Designing a nanobody against a glycine cleavage system H protein

This site on the glycine cleavage system H protein of an Actinomycetota bacterium mixes acidic side chains with lysines, tyrosines and small nonpolar patches. A binder must cover the nonpolar surface without stranding charged groups away from water. All structures and binding outcomes here are computed, not measured.

Target sequence: MIKYTETYEYIIVDGNVGTVGISGEASDKLGEIYLVELPEIGKSFAKGQEAAVIESVKSAADVYCPVGGNVIEINSALETKPELVSNSPLEDGWLFKIEIADTSELAELMDREEFKKHLNEES

Starting nanobody: QVQLQESGGGLVQPGGSLRLSCAASGSVFRISKMGWYRQAPGKQRELVAAINRSGYIEYADSVKGRFTISRDNAKNTVYLQMNSLKPEDTAVYYCTAKLVLEADLYWGQGTQVTVSS

Computed backbone of the complex, before any changes:
Amino acid sequence: MIKYTETYEYIIVDGNVGTVGISGEASDKLGEIYLVELPEIGKSFAKGQEAAVIESVKSAADVYCPVGGNVIEINSALETKPELVSNSPLEDGWLFKIEIADTSELAELMDREEFKKHLNEES
Amino acid sequence: QVQLQESGGGLVQPGGSLRLSCAASGSVFRISKMGWYRQAPGKQRELVAAINRSGYIEYADSVKGRFTISRDNAKNTVYLQMNSLKPEDTAVYYCTAKLVLEADLYWGQGTQVTVSS
Repeated sequence: MIKYTETYEYIIVDGNVGTVGISGEASDKLGEIYLVELPEIGKSFAKGQEAAVIESVKSAADVYCPVGGNVIEINSALETKPELVSNSPLEDGWLFKIEIADTSELAELMDREEFKKHLNEES
Repeated sequence: QVQLQESGGGLVQPGGSLRLSCAASGSVFRISKMGWYRQAPGKQRELVAAINRSGYIEYADSVKGRFTISRDNAKNTVYLQMNSLKPEDTAVYYCTAKLVLEADLYWGQGTQVTVSS
């Protein structure tokens, strides 16, 4: 199951574990990504709290945690290959994994079709 | 491009209350977080309170329990209710907004809050 946020993050859910990254649409808007600041393993975040930072040639952007959870894994490959966030956002370019604290928060997130509508509402 | 319009500042006695408002216009669908910073004379700007699009709220330790941030999504407006005001709350208060995929904050013009007998 995959869900999306209004701030262009995704979460891929398997049981109570969520894999967090930015959508392909977000990586396209950012351009060339050269640095990713990942959260510490073991740190807890609330829904919507800033958990990571992505730096691109155009800008630097906060990554908001899609639902509350505790970080259980980070994608250490991004330390040397941050371009994976652009080149493979949904596969090799994931950012971190959380153990989800309250799975009911997932119901507040968008599915793929709702997310596409959200993108079209931007001017 | 976001424009921020602040109101509600003024002079108040210690223990009093004020309510600040900030209305956003422009690219409001791209706003990921709104908030308030303040700057006292001779000091650096500091975060007072912020509320993000999901409803997550942050407060500075110095204002917890006295200040309340809230948001009216229909009006794209955030409010800062300031109760139990102290002389050390005297500062220029700035509304801020952060847009999705942008690092820098947008700033309002600032509104003066003075707490003095």

Numbering is sequential along each chain, rather than by an antibody scheme. Mutations are always in the nanobody's binding loops (CDRs), and each variant is compared with the parent sequence, the best design so far.

Problem: What does S32->R/L101->F, in CDR1 and CDR3, do?

Solution: The variant is expected to be a weaker binder. Parent S32 hydrogen-bonds to target Y64, while L101 nestles against target Y8, A26, K29 and L30. Both replacements are larger and may crowd these surfaces, but no reliable pose emerges to check this.

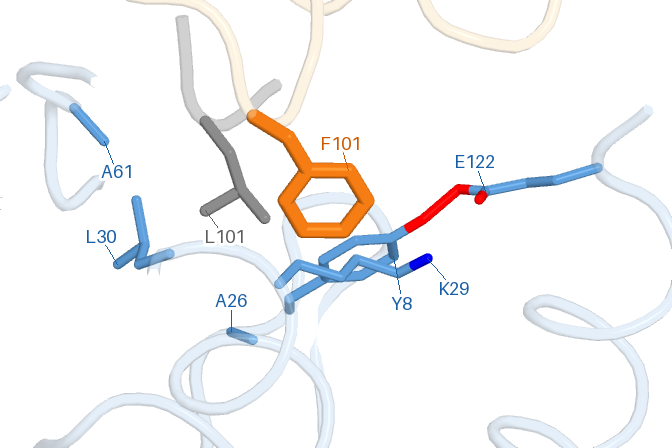
L101->F overlaid on the parent pose near target Y8, A26, K29 and L30, with the old side chain gray, the new one orange and target residues blue. Only one of the repeated predictions is pictured each time, with dashes for its possible hydrogen bonds; the text goes by what most predictions agree on, which may be fewer bonds.

Problem: How does S32->N/Y56->L, in CDR1 and CDR2, fare?

Solution: It underperforms in silico. The parent's Y56 ring lies against target loop residues A46, G48 and Q49. Leucine lacks that flat face, and asparagine needs more room beside target Y64 than serine. Either could matter, as the variant's placement is uncertain.

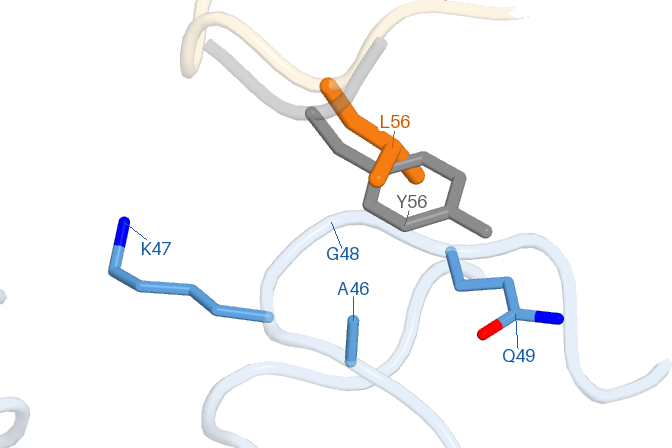
Y56->L beside target A46, K47, G48 and Q49.

Problem: What follows from F29->K/K98->Y, in CDR1 and CDR3?

Solution: The pair is predicted to be strongly deleterious. Binder F29 only grazes target E121, but K98 forms a salt bridge with target D62, which uncharged tyrosine cannot replace. That loss is a plausible cause, though the model offers no trustworthy pose.

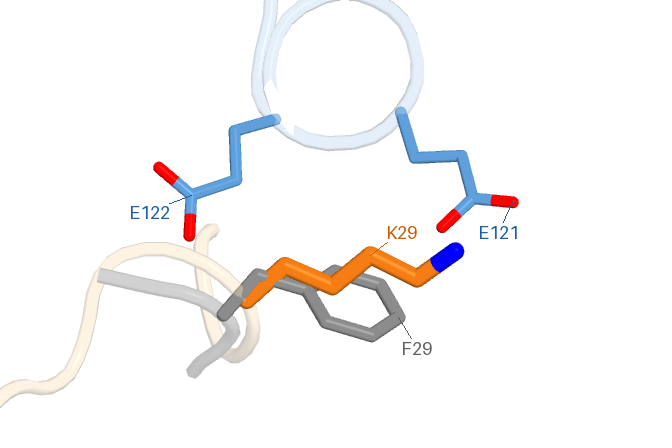
F29->K near target E121 and E122.

Problem: What happens with K98->V/L101->Y, both in CDR3?

Solution: A much weaker binder is expected. Valine cannot pair with target D62, and tyrosine brings a large ring to leucine's patch. The new contacts are unresolved, but both variants lacking K98 do poorly, suggesting that its charge matters.

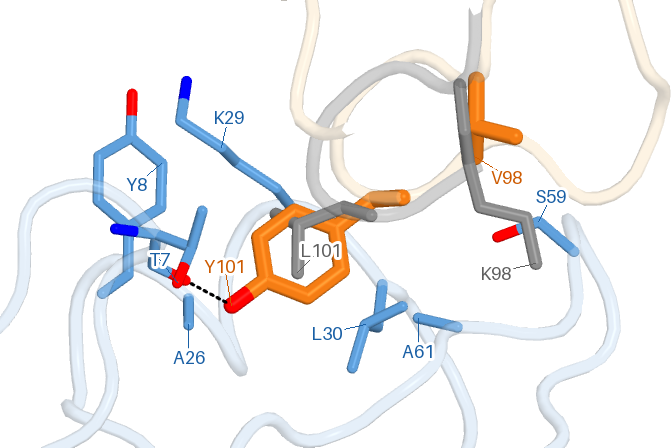
K98->V/L101->Y with target Y8, A26, K29 and L30.

Problem: How does S32->A/A103->S, in CDR1 and CDR3, compare?

Solution: It outperforms the parent by a wide margin in silico and becomes the parent sequence. Binder A32 rests against target Y64 without serine's hydrogen bond. S103 still touches target A60, though their backbone hydrogen bond is absent here. A methyl group may suit the tyrosine ring, but the contacts do not explain so large a gain or assign it to either mutation.

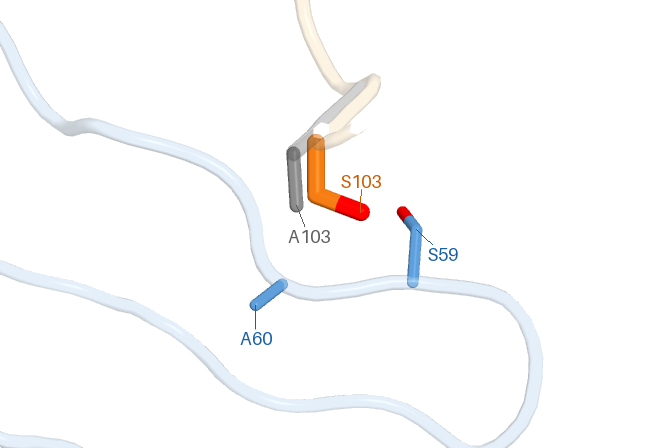
A103->S beside target S59 and A60.

Problem: What comes of R30->Y/Y56->I, in CDR1 and CDR2?

Solution: The prediction is strongly deleterious, with no dependable pose. Binder R30 lies against target E122, so tyrosine removes a positive charge beside an acid. Branched isoleucine may also cover target A46, G48 and Q49 less well than the Y56 ring.

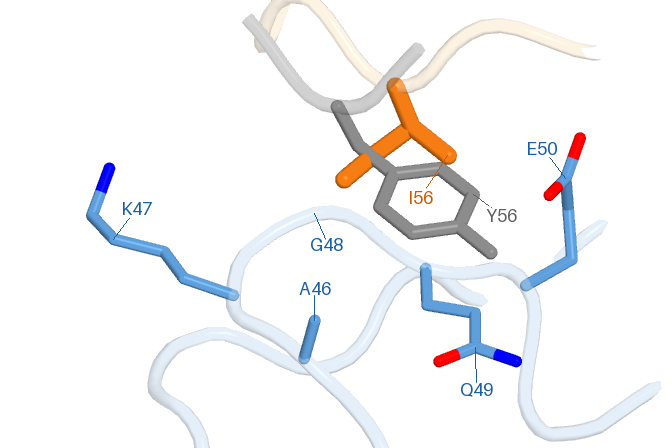
Y56->I near target A46, G48 and Q49.

Problem: What is the effect of R53->L/L101->T, in CDR2 and CDR3?

Solution: The variant underperforms badly in silico. L53 still touches target E6 but loses arginine's salt bridge to it and its contact with target T7. T101 keeps only target Y8 from leucine's patch and loses the backbone hydrogen bond to target S59. A new hydrogen bond from binder Y56 to target Q49 apparently cannot compensate.

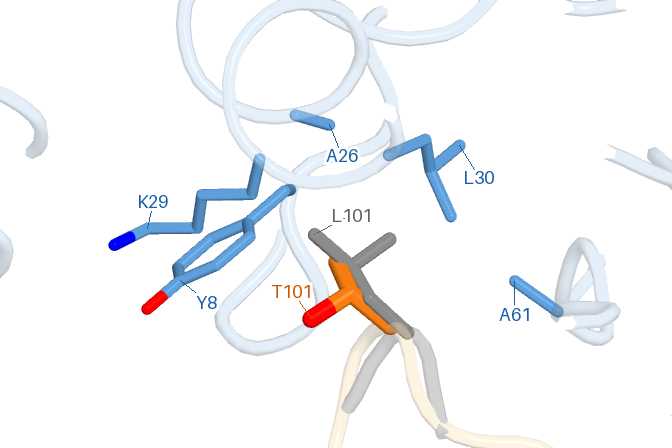
L101->T with target Y8, A26, K29, L30 and A61.

Problem: How does Y56->K/S103->T, in CDR2 and CDR3, perform?

Solution: It is expected to bind far more weakly. Flexible, charged lysine replaces the ring covering target A46, G48 and Q49, and threonine adds a branch beside target A60. Either may fit poorly, but the pose is too uncertain to tell.

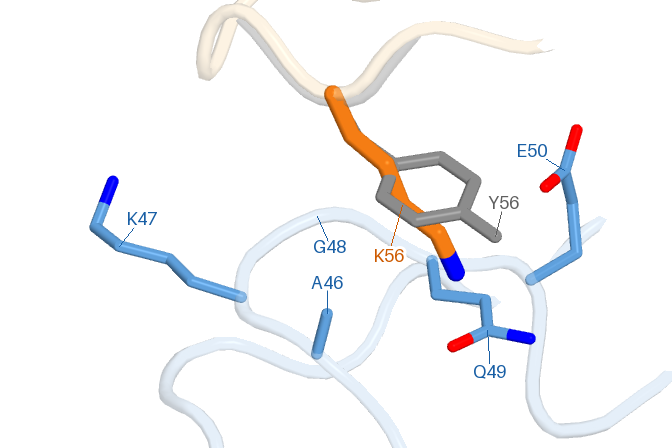
Y56->K overlaid on the parent pose near target A46, G48 and Q49.

Problem: What does L101->I/S103->Y do in CDR3?

Solution: These mutations together are predicted to be highly deleterious. The nanobody shifts: I101 leaves leucine's patch for target A60, and Y103 finds no stable partner. CDR2 gains new contacts, but binder F29, A32 and R53 lose target E122, Y64 and E6, respectively. The altered shape of CDR3 probably no longer fits the original position.

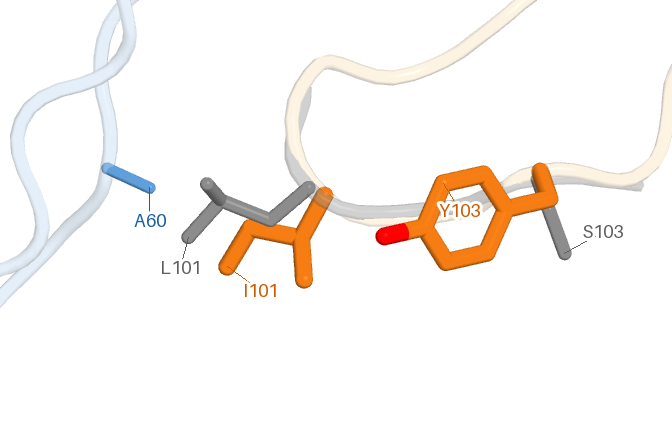
L101->I/S103->Y near target A60, with the old binder overlaid on the new pose.

Problem: What results from F29->Y/L101->Y, in CDR1 and CDR3?

Solution: The variant underperforms sharply in silico. Y101 keeps leucine's contacts, including the backbone bond to target S59. Y29 gives up packing against target E122 and merely brushes target H118 and E121. These modest differences do not readily explain the drop.

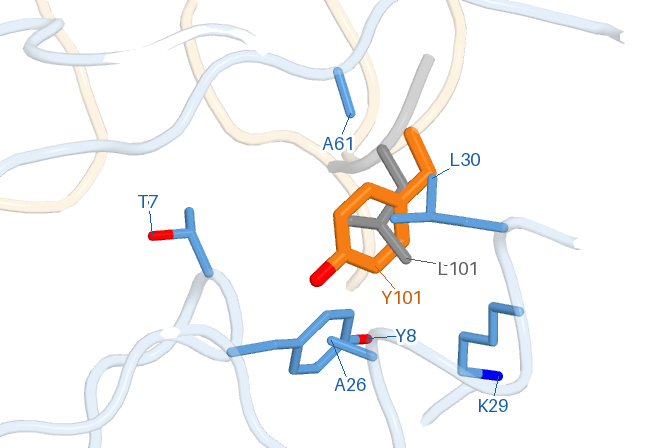
L101->Y with target Y8, A26, K29, L30 and A61.

Problem: Where does N52->T/V100->I, in CDR2 and CDR3, lead?

Solution: This variant is expected to be a stronger binder and becomes the parent sequence. T52 keeps the hydrogen bond to the target G48 backbone and the contact with target Y64, but drops asparagine's bond to target E50. Binder S54 also loses its bond to the target K47 backbone. I100, like valine, lies against target T7 and Y8. Better nonpolar packing at either mutated position may outweigh the lost bonds.

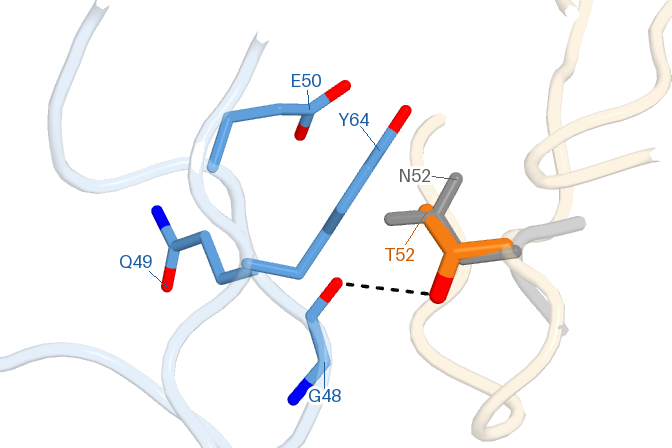
N52->T beside target G48, E50 and Y64.

Problem: What does S54->G do alone in CDR2?

Solution: It is predicted to be beneficial and is carried forward. Serine hardly reaches target K47 and G48, whereas G54 hydrogen-bonds to K47 through its backbone. Glycine's flexibility probably lets the loop settle closer. Binder S103 loses its backbone bond to target A60, a contact that comes and goes between models.

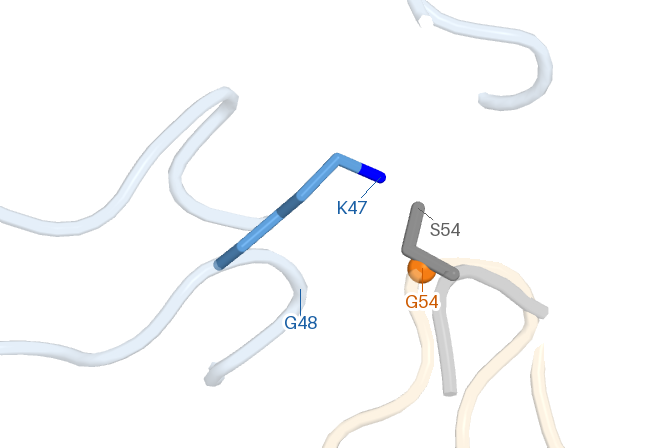
S54->G beside target K47 and G48.

Problem: How does Y56->K/L101->T, in CDR2 and CDR3, turn out?

Solution: Far weaker binding is predicted, and no convincing pose emerges. Binder Y56, now also hydrogen-bonded to target Q49, loses its ring and hydroxyl, while position 101 becomes shorter and more polar. Two broad packing surfaces are probably disturbed at once.

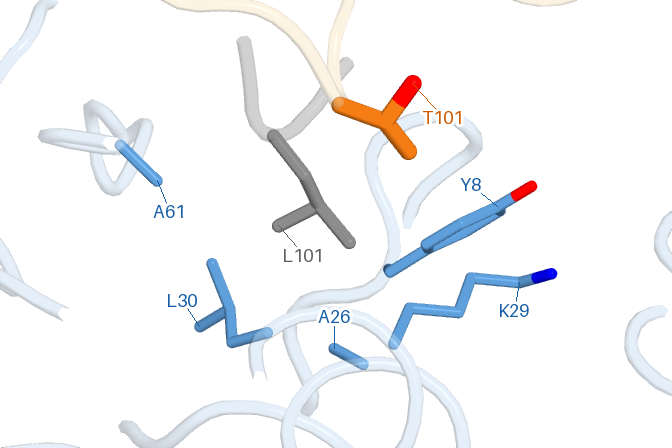
L101->T overlaid on the parent pose near target Y8, A26, K29 and L30.

Problem: What about T52->H/R53->K, both in CDR2?

Solution: The pair underperforms severely in silico. H52 touches target G48 and Y64 but loses the hydrogen bond to G48. K53 forms its salt bridge with target E122 instead of E6 and leaves T7. Although binder S103 regains its backbone bond to target A60, the result suggests that keeping charge is not enough when the loop's geometry changes.

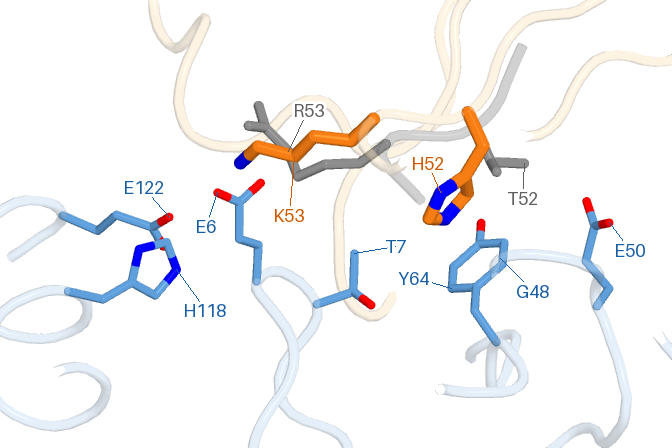
T52->H/R53->K with target E6, T7, G48, Y64 and E122.

Problem: What does F29->S do alone in CDR1?

Solution: It is predicted to be neutral, and the parent keeps F29. Serine contacts target E122 just as phenylalanine does, so the ring appears dispensable.

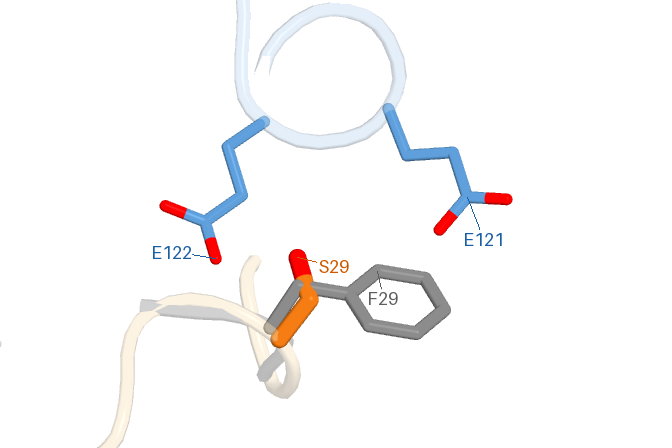
F29->S near target E121 and E122.

Problem: What does L101->D do alone in CDR3?

Solution: The variant is expected to be a weaker binder. D101 keeps the backbone bond to target S59 but loses the packing against target Y8, A26, K29, L30 and A61, and binder S103 leaves target A60. A short, charged side chain seems ill suited to this largely nonpolar patch.

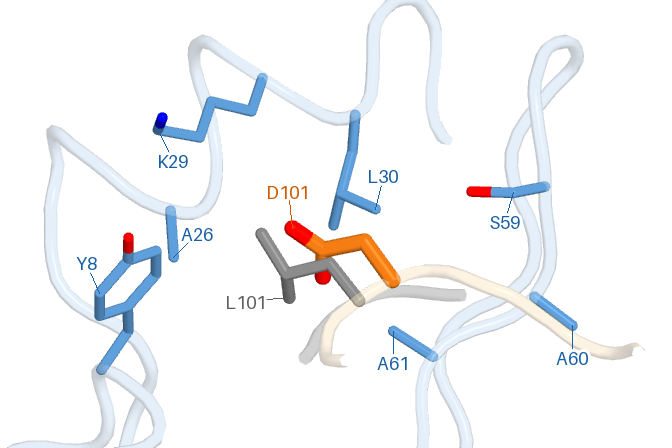
L101->D with target Y8, A26, K29, L30, S59 and A61.

The best design carries S32->A/N52->T/S54->G/V100->I/A103->S. It far outperforms the starting nanobody in silico, with a confidently modelled interface.

Final nanobody: QVQLQESGGGLVQPGGSLRLSCAASGSVFRIAKMGWYRQAPGKQRELVAAITRGGYIEYADSVKGRFTISRDNAKNTVYLQMNSLKPEDTAVYYCTAKLILESDLYWGQGTQVTVSS

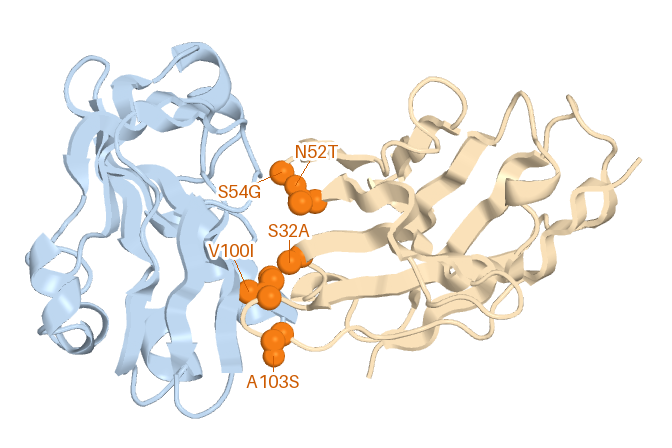
The final complex, with the target pale blue, the binder pale orange and side chains that differ from the start as orange spheres.

The predictions favor leucine at binder position 101, covering target Y8, A26, K29, L30 and A61, with I100 alongside on target T7 and Y8. They favor Y56 across target A46, G48 and Q49, T52 bonded to the target G48 backbone, and glycine at 54 beside target K47. Small side chains suit position 32 against target Y64 and position 103 against target A60. Binder K98 and R53 pair with target D62 and E6, as does the untested K33 with target E50, while R30 lies against target E122. Position 29 tolerates serine.

The predictions discourage replacing L101 or Y56, removing those positive charges, and adding bulk at 32, 52 or 103. Most of this evidence comes from paired mutations, so the firmest single-position lessons are to use glycine at 54 and avoid aspartate at 101.